The target was a DUF3284 domain-containing protein from Schleiferilactobacillus.

Target sequence: MEIKETLNVPVKYLWHNILKSVLYDARKETGKPLTETQLTGLKYTKTFSNHQQATLQILTVEPEQEYAYTTTTARNAYTVRYVLTPAGDGKTTVVYTEKIDSKGGLQKANDFITSILLGWQRKRGFKKMLKQMEETYQQA

Starting nanobody, numbered sequentially rather than by an antibody scheme: QLQLVESGGGLVQAGGSMRLSCAASGTLIGYAMGWHRQAPGKQRELVAKILPGETSYDDSVKGRFTISRDNTKNTVYLQMNSLKVEDTAVYYCAAQLLFMPGYDYWGQGTQVTVSS

A model of the two together, with the target as the first chain:
């Protein structure tokens, strides 16, 4: 699945929000004082609210350009990617992709899938969430 | 460090109504918000989720519960109507950051007890 959206925010602003989230999660789950340069390739176990565990691996952290990660369970691998492209005049085009590699079984949406993939079956809500970030920037 | 505090729980008679509040220490803009509950002896389950322009509900509460948010007050609400004994649980507010999997912030919970 792919979502493409052009936002009225500079790429640096959007990247800052991405990096803030990634550093927060990685530091919290590993207990280490990680920095941006230590994120690419980082792999850690994340425990979800239903006590399910998954391995998160950060694949790409290219400043102001690309962020990607994979979450792996016994049955599935979930890959999420954000590609950022400056669009001129302080705008940014975001291309969001998500891919599910299933080893078998049902792919019915449930609490676990929706906690991993923000855009799974909810494209409009995800687009509106990105637009809300744009509104926050414009009001600052 | 976004902090979440639930309130509004208590004892209510079956068929009654109750409104839960989740106050955040900062802006809720950029978060998916959810209400979860954990009944005695059961696993925690998602009850309601709110994204900009979208809401979703567990089938057991559709038509009875309504999630809403007020970004100016940094507060999320759960309006619970036509309450049943089966709705008895500790209710938790949770926030999920964009860009990462899983809920990142949780409240301490508020008890809802529905008596027959």

Every structure and binding outcome here was computed, and none was measured.

The first candidate carried I29→V/P101→A. In the starting parent, I29 of CDR1 lay against target Q132, while P101 of CDR3 nestled among target F48, L56, Y69 and I116 and hydrogen-bonded through its backbone to target K46. With these replacements applied, contact with the target was expected to weaken. The pose was too uncertain to assign new contacts. Both side chains became smaller, so either might have cost nonpolar packing.

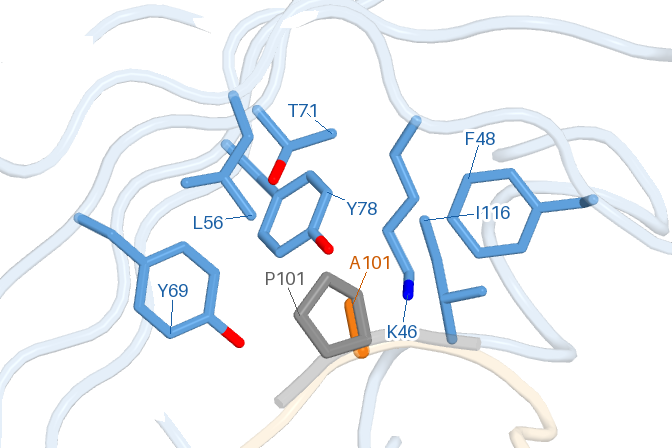
Binder P101→A near target K46, F48, L56, Y69 and I116, with the old side chain gray, the new one orange and target residues blue. In every panel, a dashed line is a polar contact in that particular model; some don't hold up in repeat predictions, and the text doesn't count them.

The next candidate had P101→A alone, changing the same proline amid target F48, L56, Y69 and I116. This weakened predicted binding, so the loss did not require I29→V. No reliable pose emerged, but alanine would plausibly fill that hydrophobic site less well and leave the loop floppier than proline's ring did.

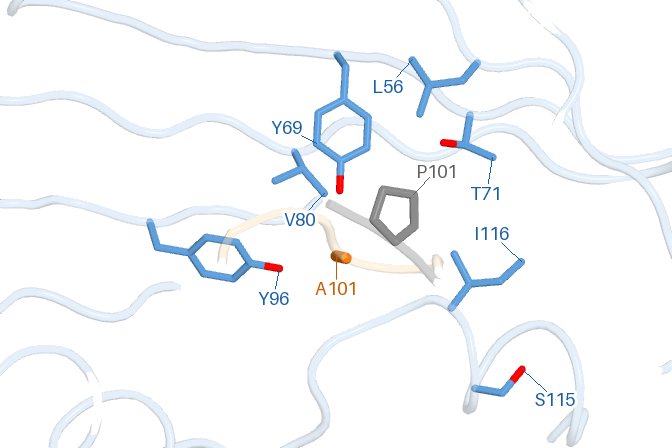
Binder P101→A with target L56, Y69, T71 and I116.

L98→K/F99→M changed adjacent CDR3 residues. Binder L98 had touched target L118, M129 and M133. Binder F99 had packed against target N17, I18, S21, Y82 and M133, its backbone hydrogen-bonding to target Y67. The verdict was a probable severe impairment. The candidate could not be placed with confidence. A charge among greasy side chains and the loss of an aromatic ring were both plausible costs.

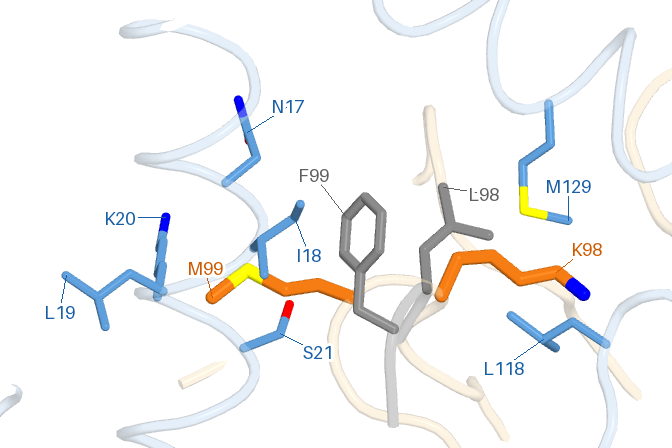
Binder L98→K/F99→M laid onto the parent's pose, beside target N17, I18, S21, L118 and M129.

P52→V/P101→L replaced two prolines. P52, in CDR2, had rested on target K128, M129 and Q132, and P101 had occupied the site around target F48 and Y69. This candidate was predicted to bind worse, and its contacts remained unclear. Since neither alanine nor leucine had served at 101, proline's shape may have mattered more than hydrophobicity, although P52→V could also have contributed.

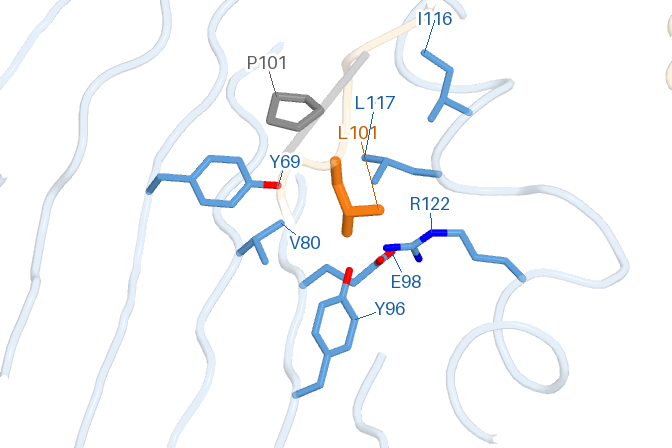
Binder P101→L with target Y69, V80, Y96 and I116.

P52→V/M100→L altered the same CDR2 proline beside target M129, along with CDR3's M100, which had lain along target helix residues S21, V22 and D25. Within the binder, this change decreased predicted affinity. There was no trustworthy pose, and this candidate could not show which replacement was responsible.

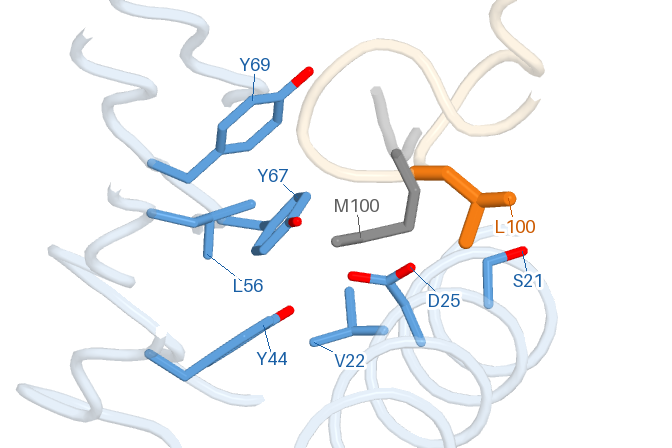
Binder M100→L with target S21, V22, D25 and Y67.

M100→L then came alone, at the same contact with target S21, V22 and D25. What it did was reduce modelled binding. The geometry was again unresolved. In this parent's loop, branched leucine may have fitted less easily than flexible methionine.

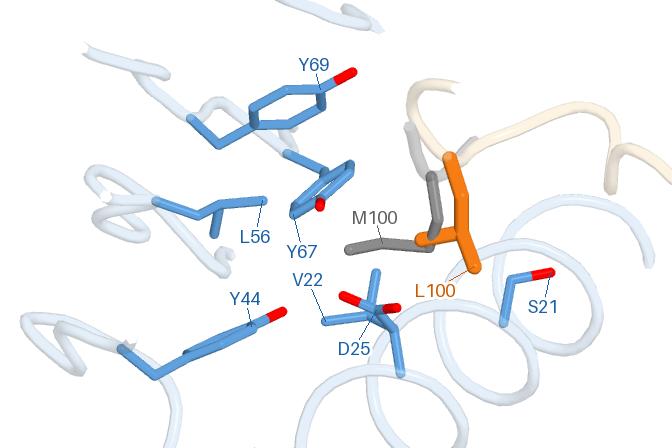
Binder M100→L amid target S21, V22, D25, Y44 and L56.

F99→S/Y103→W changed two CDR3 aromatics. F99 had been lodged against target I18, Y82 and their neighbors, whereas Y103 had only grazed target S115. With this pair applied, contact was expected to weaken sharply. No dependable pose was obtained. Trading a well-packed ring for small, polar serine seemed the likelier cause, but the bulk of tryptophan could not be excluded.

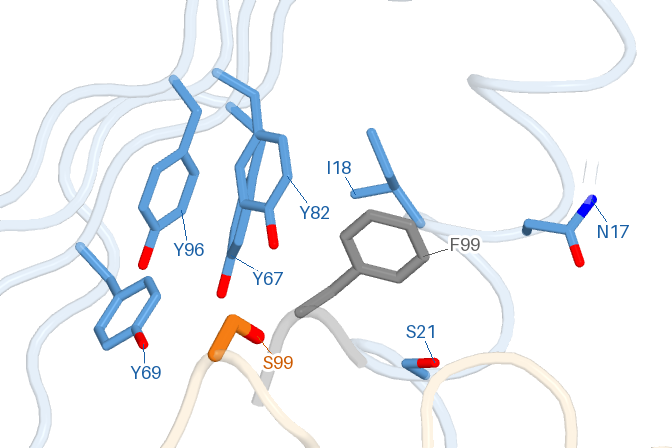
Binder F99→S with target N17, I18, S21, Y67 and Y82.

G102→Y replaced a CDR3 glycine whose backbone had hydrogen-bonded to the backbone of target S115. The replacement weakened predicted binding, and the new contacts could not be read reliably. Glycine allows close approaches and unusual backbone angles, either of which tyrosine might have prevented.

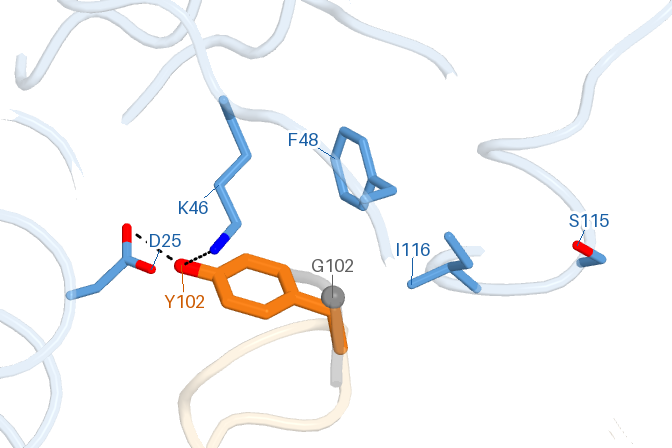
Binder G102→Y with target D25, K46, F48, S115 and I116.

P52→V/M100→F revisited the proline on target K128, M129 and Q132 and the methionine on target S21, V22 and D25. The prediction was a large impairment, with no settled pose. Because P52→V/M100→L had lost less, the extra damage pointed to phenylalanine, perhaps too wide and rigid for the space beside the helix.

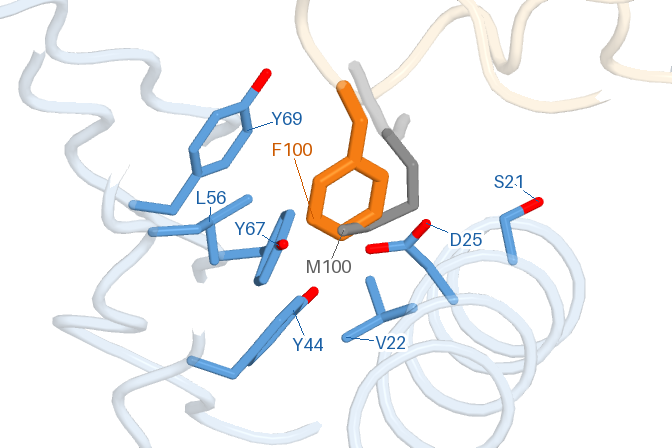
Binder M100→F with target S21, V22, D25, Y67 and Y69.

M100→L/Y103→F combined a change at the contact with target S21, V22 and D25 with removal of the hydroxyl from the tyrosine that skimmed target S115. This candidate was predicted to bind better and became the parent. L100 packed against target S21 and D25, F103 brushed target S49 and S115, and binder F99 lost its backbone bond to target Y67. Since M100→L alone had been unfavorable, Y103→F evidently made the difference, at least alongside leucine. Its sparse contacts did not explain why.

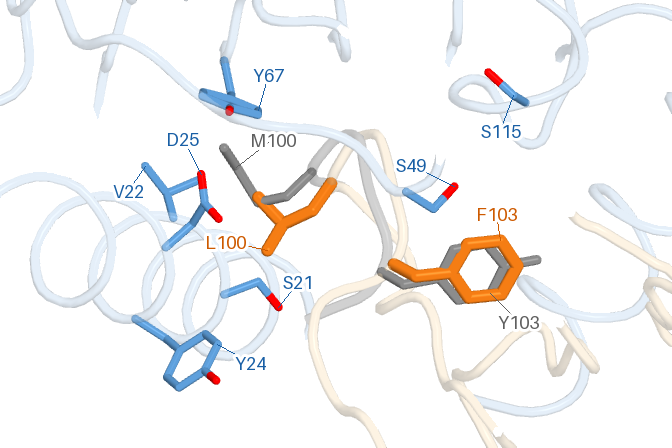
Binder M100→L/Y103→F with target S21, V22, D25, S49 and S115.

L97→A/D104→T also lay within CDR3. In the new parent, L97 leaned on target Y24, and D104 formed salt bridges with target K28 and K46 but sat near the negatively charged target D25. The computed verdict was a probable improvement, and both replacements were carried forward. A97 scarcely reached target S21, while T104 packed against target Y24 and D25 and hydrogen-bonded to target D25 and K46. Binder L98 gained a backbone bond to target Y82, and binder L100 met target V22. Relief of charge repulsion may have outweighed the lost salt bridges, though the smaller A97 could also have let the loop settle.

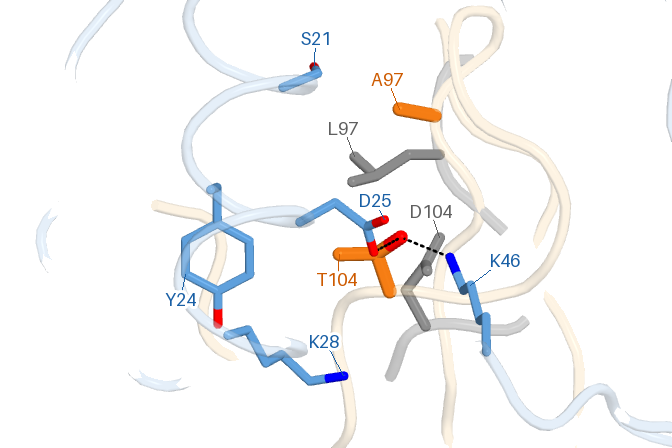
Binder L97→A/D104→T with target S21, Y24, D25, K28 and K46.

F103→Y restored the hydroxyl to a ring that made only glancing contact with target K46 and S49. It weakened predicted binding, and F103 stayed. Y103 packed against target S49 and L118, but binder T104 lost its packing against target D25 and its hydrogen bonds to target D25 and K46. Tyrosine apparently gained contact at the expense of its neighbor's more useful interactions.

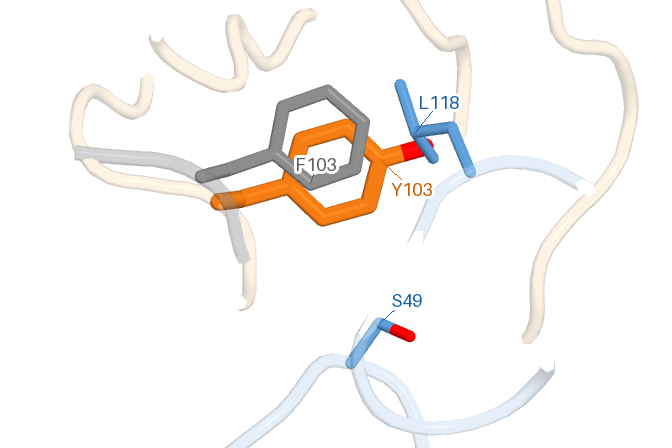
Binder F103→Y with target S49 and L118.

G102→T/Y105→M replaced the CDR3 glycine, now lightly touching target K46, F48 and I116, and a tyrosine resting on target Y24. With both applied, contact was expected to weaken greatly. T102 packed against target F48, and M105 still met target Y24. Binder P101 exchanged its backbone bond to target K46 for simple packing, and binder T104 lost its hydrogen bonds to target D25 and K46. As with G102→Y, a side chain at 102 may have displaced the loop, although the share due to Y105→M was unknown.

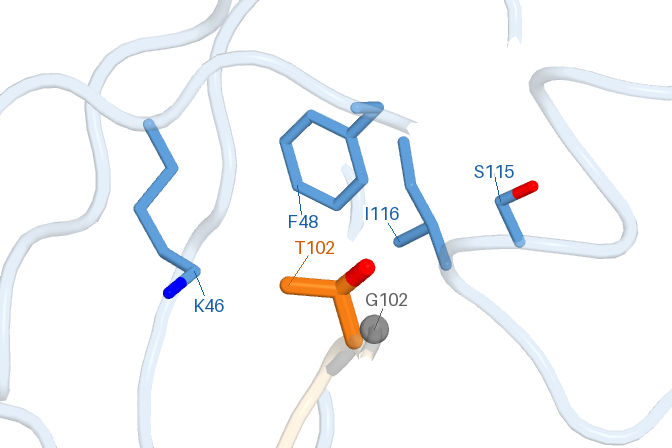
Binder G102→T with target K46, F48, S115 and I116.

G30→I added a side chain in CDR1, where glycine had only just reached target M129. The candidate was predicted to bind better and became the parent. I30 itself still only grazed that methionine, while binder L51 in CDR2 gained packing against target R122. The benefit was therefore possibly indirect, arising from how the neighboring loops sat.

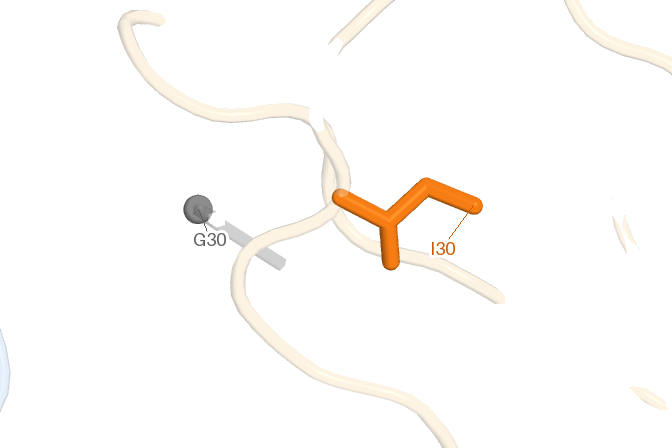
Binder G30→I, with the earlier binder laid onto the new pose and no target residue near enough to draw.

F99→Y/T104→K returned to CDR3. F99 had been enclosed by target L14, N17, I18, Y82, L130 and M133, and T104 had hydrogen-bonded to target K46. Within the binder, this change greatly decreased predicted affinity. Y99 gained target S21 and a backbone bond to target Y67 but no longer packed against target L14, L130 or M133. K104 gave up the bond to target K46, instead bonding to the backbone of target S21 and lying against target Y24. Binder R44 lost its backbone bond to target H51, and new contacts from binder I30, S56 and Q96 did not compensate. A hydroxyl in a largely nonpolar pocket and a positive charge near target lysines were both plausible causes.

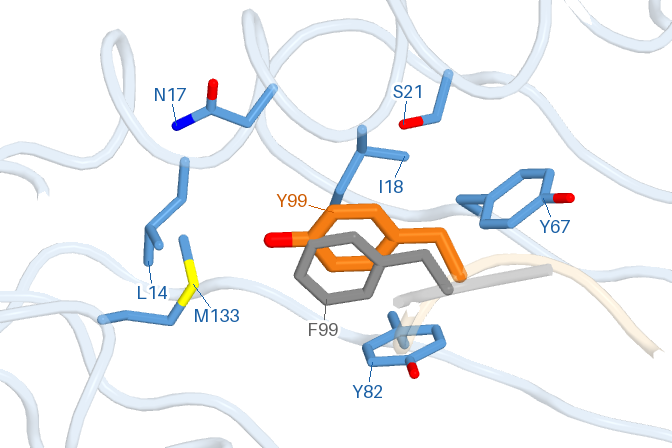
Binder F99→Y with target L14, N17, I18, Y67, Y82 and M133.

L28→F/E54→D changed a CDR1 leucine lying against target K20 and a CDR2 glutamate salt-bridged to target R122. What the pair did was reduce modelled binding, so the parent was kept. F28 spread across target K20, S21 and Y24, but D54 hardly reached target R122. Aspartate, one carbon shorter, was probably unable to hold the salt bridge, though neither replacement was tried alone.

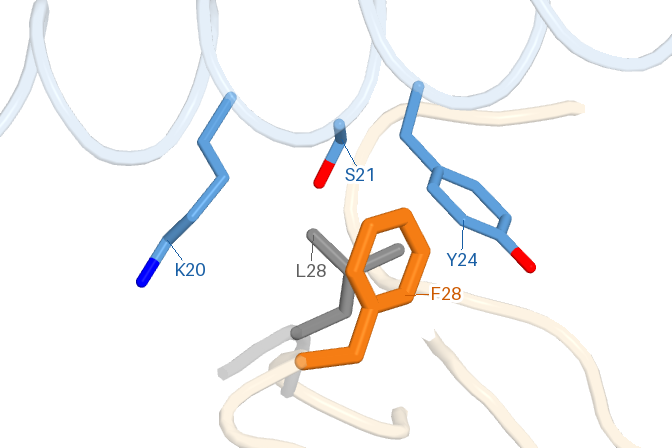
Binder L28→F with target K20, S21 and Y24.

The best design overall thus carried G30→I/L97→A/M100→L/Y103→F/D104→T. It was predicted to bind far better than the start, and its interface was modelled with confidence.

Final sequence: QLQLVESGGGLVQAGGSMRLSCAASGTLIIYAMGWHRQAPGKQRELVAKILPGETSYDDSVKGRFTISRDNTKNTVYLQMNSLKVEDTAVYYCAAQALFLPGFTYWGQGTQVTVSS

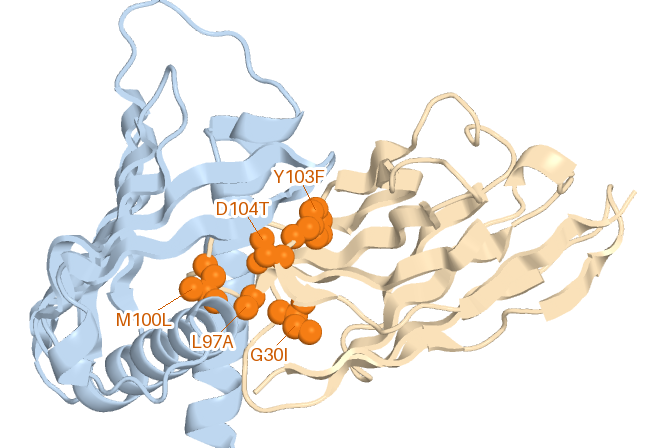
The whole final complex, with the target pale blue, the binder pale orange and side chains that differ from the start as orange spheres.

Taken together, the predictions favored a hydrophobic CDR3 core: L98 against target F126 and M129, phenylalanine at 99 in the pocket around target I18 and Y82, proline at 101 against target F48 and Y69, and glycine at 102 beside the backbone of target S115. Position 100 suited a nonaromatic hydrophobic residue, with leucine favored only in designs that also had F103. Phenylalanine was preferred to tyrosine at 103, and neutral, hydrogen-bonding threonine at 104, introduced together with alanine at 97, suited the mixed charges of target D25 and K46. Outside CDR3, the predictions favored isoleucine at 30 and, less certainly, keeping P52 and a glutamate at 54 long enough to reach target R122.

They disfavored replacing P101, adding a side chain at 102 and placing a ring at 100. On the weaker evidence of paired replacements, they also argued against lysine at 98 or 104 and against methionine, serine or tyrosine at 99. Extra contact at one position was no guarantee of better predicted binding when hydrogen bonds or a salt bridge were lost elsewhere.